The chemical problem at this site is to satisfy a mixed surface: exposed backbone along a strand needs hydrogen-bond partners, hydrophobic side chains beside it can be buried, and the surrounding loops carry charges of both signs. The target is a transcriptional regulator from Corynebacterium, possibly just one domain of it, and the binder is a nanobody. All structures and outcomes here are computed predictions, with no experimental check.

Target sequence: MPFGLRKCYAIPGSLDELRGPFDGMILLPQSIHWAKKGGSTVDLSTPGGRSIAYGAALGEGTLEQVCAIVNRDHLLGDWVAIPKSIRMTALWESRFDELERTLTDQQCAYYASFPNEF

Starting nanobody: QVQLQESGGGLVQAGGSLTLSCAVSGLTVSTYDMGWFRQAPGKEREFVAAIYSRVDLLYYTDSVKGRFTISRDNAKNTVFLQMNSLKPEDTAVYYCAAAKNGFYGSKRALEDVDYWGQGTQVTVSS

Predicted structure:
């Protein structure tokens, strides 16, 4: 099974659990962004900063990290632009109707069918 | 009963440094999200910095970027705010704060605070 289909992702039970800061600066934990000693500082007031922070959190974060970093309203607005794997996209879009759909129903069914035990 | 006791405030020249401390009793700083707010005369209290203890995420408002550092000492149950390159605009009463469920939505972070300290005055002269 390809790595992209075996990877498990932390996904909240509800988008309302996504209570990350709307703006300001954060220092990402080194566990999800190891480019610098002590993590990386990103600017959540900009689309570029959010793309870095949300891509890292959604791709590599624990559930607590995802919920503390990602802001619900910004996620809804940024969804298409965030770098993400097709499997992660399928898992989120199949669970949350609020997200702009980028995959077909068949793609979501296929890519979300593999176990996601996190 | 929960108590947050700030210290370390004072008068300092622009460009100088201060370290604020927040000694905490009645809760454990490693299990709460801890933050610093400030209130300048005639202004609303604003969120400055936070440490989200369960995830080790650090937050800073834009105006203190690169100048302030929040930290904690779990053995002393104390939170710190290191303030460098101080400006007259940093003049305010600084408050330590604790939240059980985080400081979410930075514009509305005041609404998340469960416990406040009494505040310590920081005055930066030009």

Numbering is sequential along each chain, with no antibody scheme. At the start, the nanobody's CDR2 runs along the target's M25 to L27 strand and reaches a neighbouring helix, while CDR3 meets the target's R19 to D23 loop. Each variant is made from, and compared with, the best design so far, called the parent.

## Variant 1: L58->I

With L58->I in CDR2, predicted affinity rises. Both residues form a backbone hydrogen bond with target L27 and rest against it, so the gain may reflect the preference of beta-branched isoleucine for strands. Elsewhere, binder V55 reaches target A68 and binder K65 forms a salt bridge with target D43. Against that, binder D62 approaches the like-charged target D23, and binder K107 and D112 lose target F22 and R19, respectively. This variant becomes the parent.

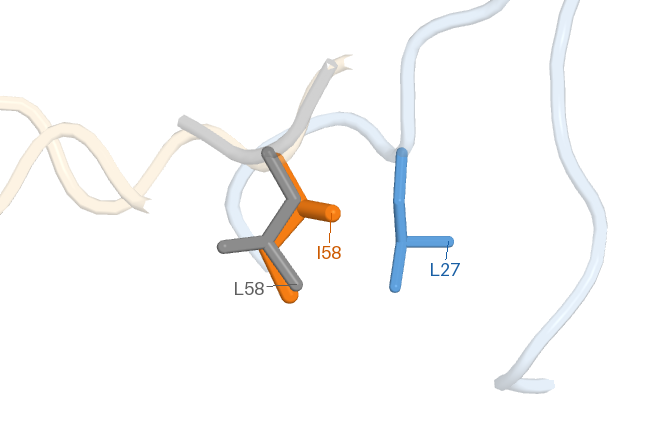
L58->I beside target L27, with the old side chain in gray, the new one in orange and the target in blue. Here and below, any dashes link polar atoms that lie close in one sampled model; the text counts only contacts that most of the models share.

## Variant 2: V55->H

V55->H in CDR2 is predicted to diminish binding sharply. Valine sits against E64, Q65 and A68 of the target helix, and its backbone hydrogen-bonds to Q65. The variant cannot be placed reliably, so it is only an inference that the larger, more polar ring fits this spot poorly.

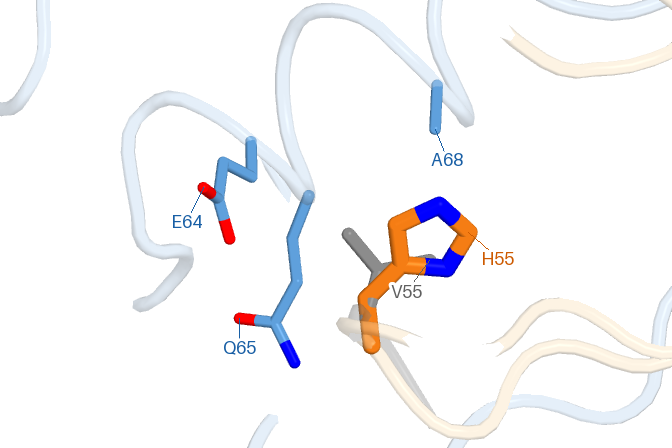
V55->H with target E64, Q65 and A68.

## Variant 3: I58->R

The predicted effect of I58->R is strongly negative. Arginine keeps the backbone bond to target L27 but no longer packs against it, and the newly gained contacts with target A68 and D43 disappear. Binder Y104 picks up target F22 and D73 without making up the difference. Strand pairing here seems to need hydrophobic support.

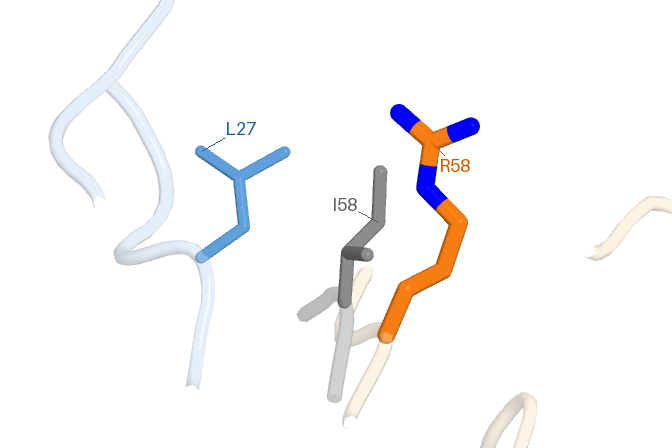
I58->R next to target L27.

## Variant 4: L57->Y + I58->P

L57->Y + I58->P is expected to give a much weaker binder. In the parent, L57 nestles among target I26, A68 and I69, while I58 pairs with the strand. No dependable binding arrangement emerges for the variant. Tyrosine may crowd the hydrophobic patch, and proline lacks a backbone NH for strand pairing, so either could be responsible.

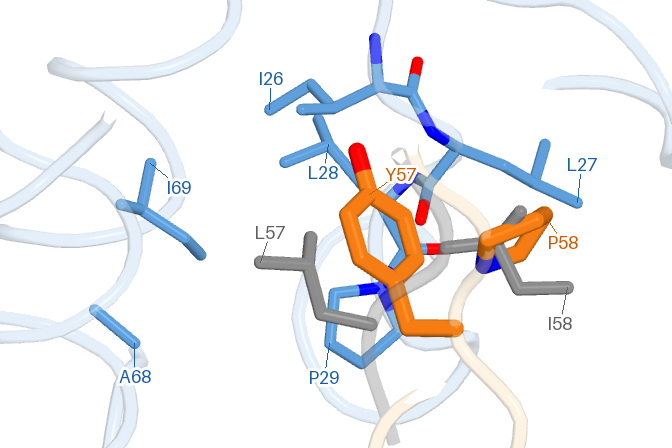
L57->Y + I58->P overlaid on the parent's pose, near target I26, L27, A68 and I69.

## Variant 5: Y59->W + G105->S

Predicted affinity falls with Y59->W + G105->S. Tryptophan preserves the tyrosine's contacts with target P21, G24 and I26 and its hydrogen bond to the D23 backbone. In CDR3, serine trades glycine's backbone bond with target R19 for contact with F22, and binder Y104 gains target F22 and D73. The framework loses its links to target D43 and S45. The cost cannot be assigned to either change alone.

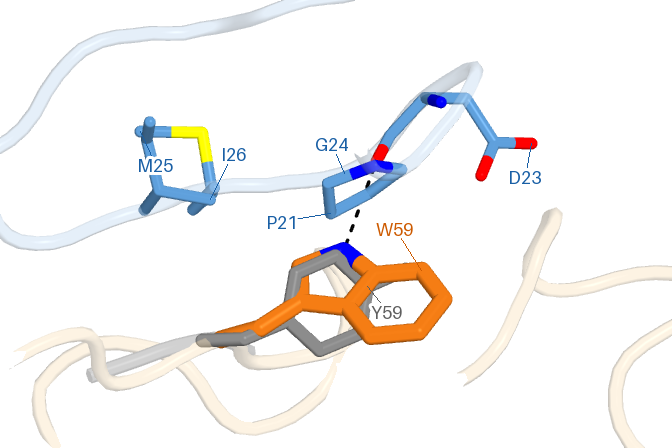
Y59->W among target P21, D23, G24, M25 and I26.

## Variant 6: V55->Q + S106->R

For V55->Q + S106->R, predicted affinity is far lower. The parent's V55 lies against the target helix, whereas S106 in CDR3 has no stable partner. The variant's placement is too uncertain to read contacts from, though replacing a compact hydrophobe with a long polar side chain is a plausible cost.

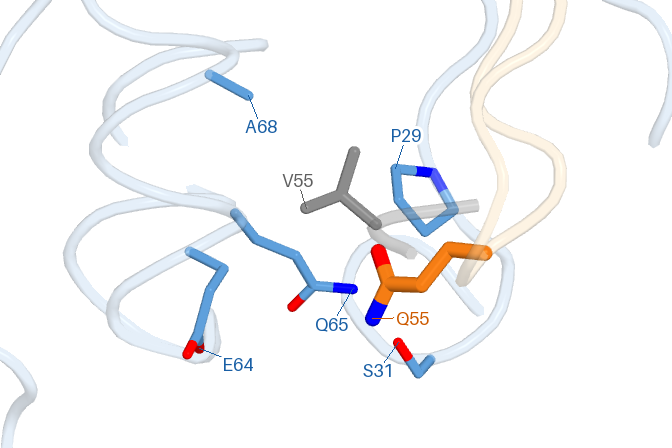
V55->Q superimposed on the parent's pose, with target E64, Q65 and A68.

## Variant 7: V55->I + L57->H

Combining V55->I + L57->H makes predicted affinity drop steeply. Both original residues contact the target helix, and the variant yields no trustworthy complex. Isoleucine adds only a little bulk, while histidine would bring polar atoms toward target I26 and I69. Histidine is the likelier culprit, but the pair does not isolate it.

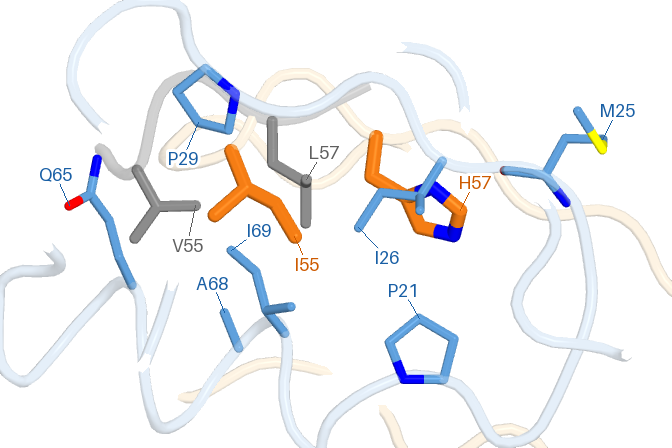
V55->I + L57->H near target I26, Q65, A68 and I69.

## Variant 8: I58->K + Y59->D

I58->K + Y59->D has a large negative predicted effect. Charged groups replace the side chains that cover target L27, P21, G24 and I26, and the nanobody has no well-defined position. Burying charge against this largely nonpolar surface probably costs too much in lost hydration.

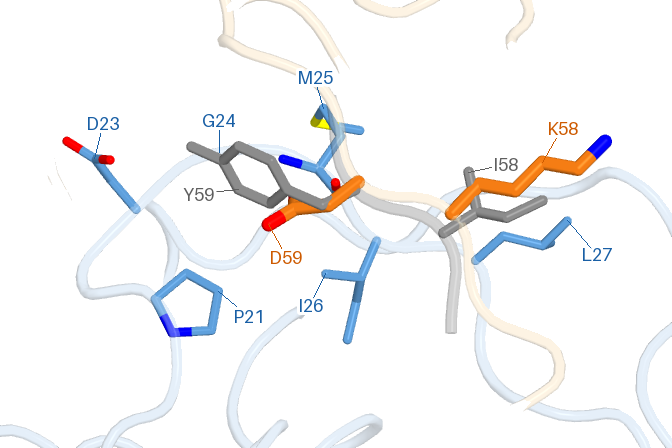
I58->K + Y59->D laid onto the parent's pose, beside target P21, G24, I26 and L27.

## Variant 9: G105->D + S106->N

G105->D + S106->N is predicted to boost binding. Aspartate retains the backbone bond to target R19 and adds contact with P21. Where serine had no steady partner, asparagine hydrogen-bonds to the backbone of target F22 and D23 and to the D23 side chain. Binder K107 also gains contact with target F22 and a salt bridge to D23. An amide that both donates and accepts hydrogen bonds seems well suited to this loop, although the credit belongs to the pair. Both changes are carried forward.

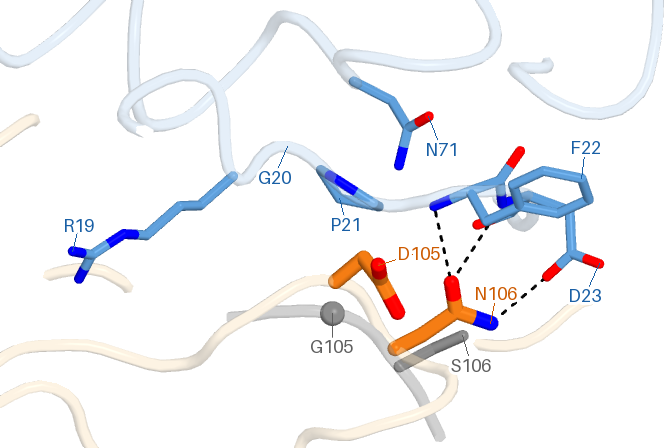
G105->D + S106->N along target R19 to D23, with N71.

## Variant 10: Y59->G

Y59->G lowers predicted affinity. Glycine only grazes target M25 and I26, giving up the ring's packing and the hydrogen bond to the target D23 backbone. Binder L57 also loses target A68, suggesting that the tyrosine helps to seat its neighbours.

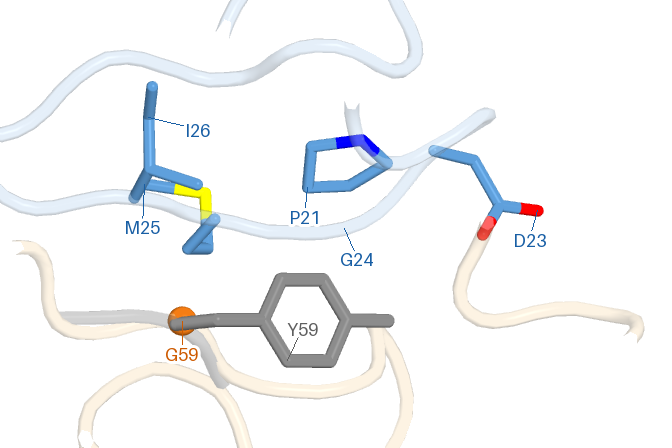
Y59->G with target P21, D23, G24, M25 and I26.

## Variant 11: L57->Y + Y59->P

A much weaker binder is expected from L57->Y + Y59->P. Both parent residues touch target I26, and with them replaced there is no reliable model of the complex. Extra bulk at binder position 57 and a proline within the pairing strand are both reasonable suspects.

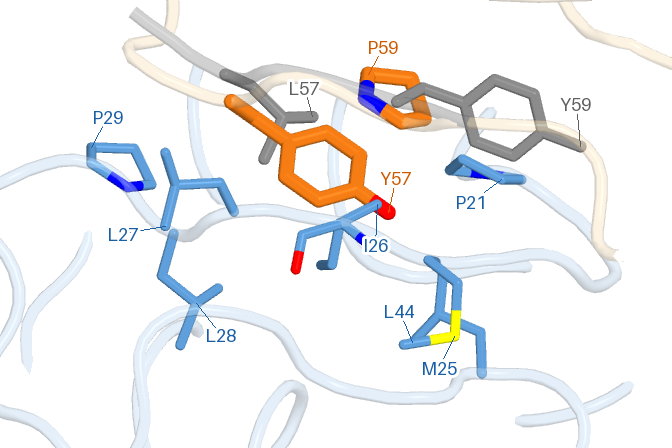
L57->Y + Y59->P placed on the parent's pose, near target P21 and M25 to P29.

## Variant 12: V55->Q + N106->V

Predicted affinity falls sharply with V55->Q + N106->V. The new contacts cannot be established. Valine has no side-chain group to reproduce asparagine's hydrogen bonds to target F22 and D23, and glutamine may disturb packing on the target helix. As in variant 6, the glutamine is not tested alone.

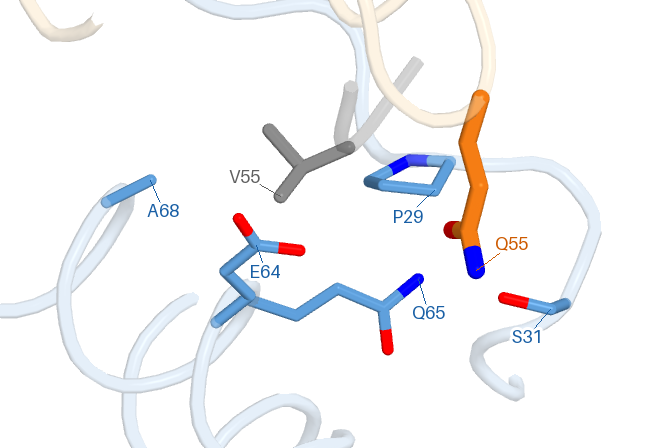
V55->Q overlaid on the parent's pose, beside target P29, E64, Q65 and A68.

## Variant 13: L57->F + Y104->F

L57->F + Y104->F is predicted to diminish binding greatly. Binder F104 rests on target R19 as the tyrosine does. Binder F57 keeps target I26 and A68 but exchanges I69 for P21, while binder Y59 loses target I26 and its bond to the D23 backbone. The new ring at 57 may be pushing Y59 out of place.

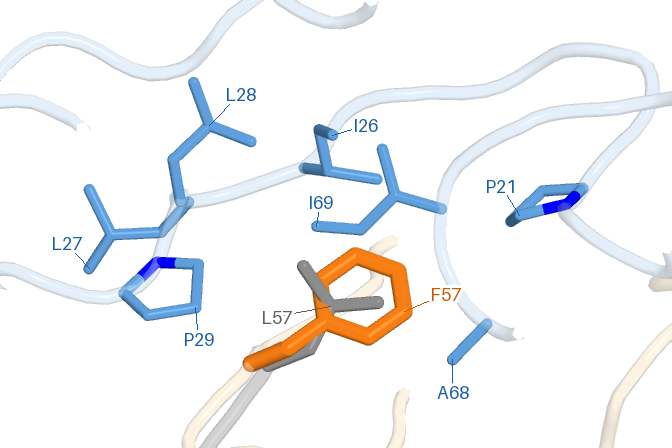
L57->F among target P21, I26, A68 and I69.

## Variant 14: Y104->T + K107->R

With Y104->T + K107->R in CDR3, predicted affinity is higher. Threonine maintains contact with target R19, so a ring is not required there. Arginine stays against target F22 but lacks lysine's salt bridge to D23, and binder D105 gains a hydrogen bond to target N71. The loop may settle more favorably, though these contacts do not fully explain the gain. This variant is the new parent.

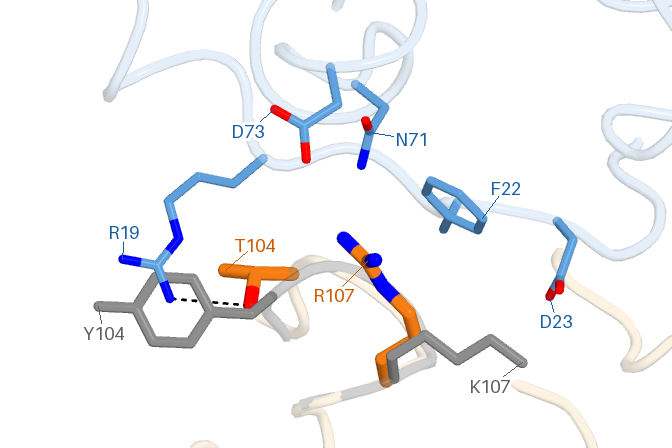
Y104->T + K107->R with target R19, F22, D23, N71 and D73.

## Variant 15: R54->K + D112->S

R54->K + D112->S leaves predicted affinity essentially unchanged. Neither the CDR2 position nor the CDR3 position has a lasting target contact before or after, which fits the neutral result. The parent stays.

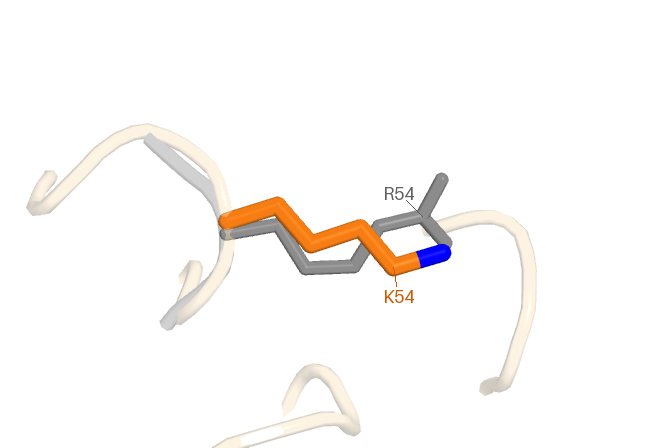
R54->K, with no target residue near enough to draw.

## Variant 16: L57->F + Y59->T

The predicted effect of L57->F + Y59->T is heavily negative. The parent's L57 fits among target I26, L28, A68 and I69, with Y59 covering the adjacent loop. The variant finds no convincing placement, perhaps because it both crowds the first site and strips the ring from the second.

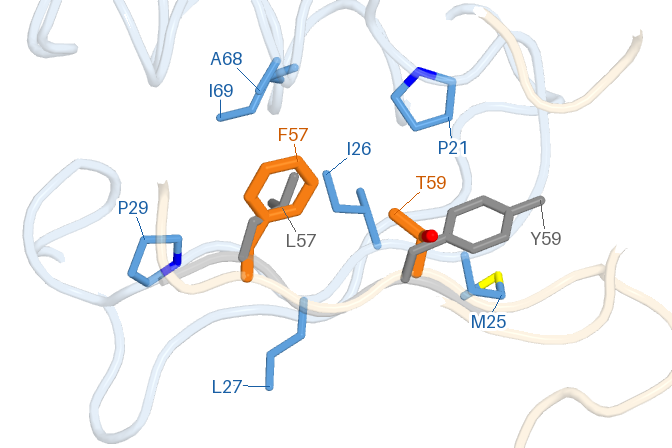
L57->F + Y59->T near target P21, I26, A68 and I69.

## Variant 17: L57->I + R108->K

Predicted affinity is about the same with L57->I + R108->K. Isoleucine holds on to target I26 and I69 and touches P29 in place of L28 and A68. Binder position 108, in CDR3, has no steady contact either way. The patch apparently accepts another aliphatic residue of the same size, but neither change is kept.

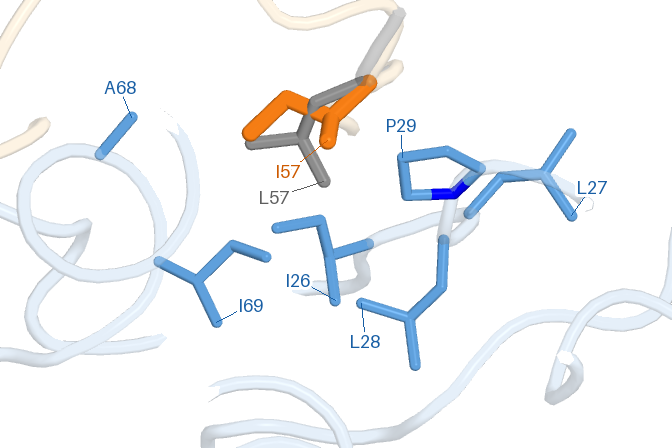
L57->I with target I26 to P29, A68 and I69.

## Variant 18: Y59->M

Y59->M is expected to make a far weaker binder. Methionine still touches target P21 and I26 but loses G24 and the hydrogen bond to the D23 backbone. Binder N106 loses its own bond to that backbone too. Hydrophobic contact alone seems insufficient, though the contacts do not explain why the drop exceeds that for glycine in an earlier parent.

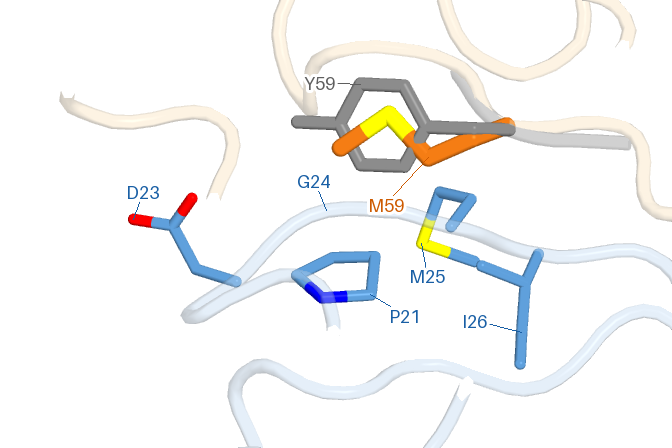
Y59->M beside target P21, D23, G24, M25 and I26.

## What the predictions favor

The best design is variant 14, carrying L58->I + Y104->T + G105->D + S106->N + K107->R. Its predicted affinity is far higher than that of the start, and its interface is modelled with confidence.

Final sequence: QVQLQESGGGLVQAGGSLTLSCAVSGLTVSTYDMGWFRQAPGKEREFVAAIYSRVDLIYYTDSVKGRFTISRDNAKNTVFLQMNSLKPEDTAVYYCAAAKNGFTDNRRALEDVDYWGQGTQVTVSS

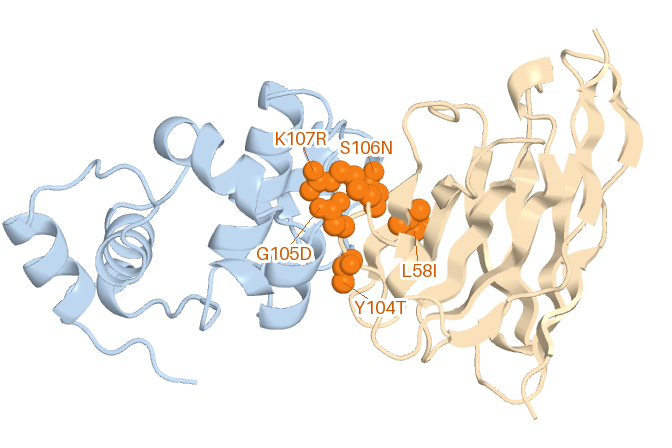
The whole final complex, with the target in pale blue, the binder in pale orange and the side chains that differ from the start as orange spheres.

The predictions favor a binder that pairs its backbone at 58 and 60 with target L27 and M25, then surrounds that pairing with closely fitted hydrophobic side chains. That means valine at 55 against the helix, leucine or isoleucine at 57 between strand and helix, and isoleucine at 58 over target L27. At 59, tyrosine beats every replacement tried, combining a flat ring with a hydrogen bond to the target D23 backbone.

In CDR3, the favored set is T104, D105, N106 and R107, polar residues that meet the target's R19 to D23 loop and N71, although their benefits are seen only in pairs. Binder positions 54, 108 and 112 tolerate the changes tried. The predictions argue against histidine at 55, arginine at 58 and losing the tyrosine at 59. With less certainty, since the evidence comes from combined changes, they also disfavor glutamine at 55, rings at 57, and proline or other charged residues at 58 and 59.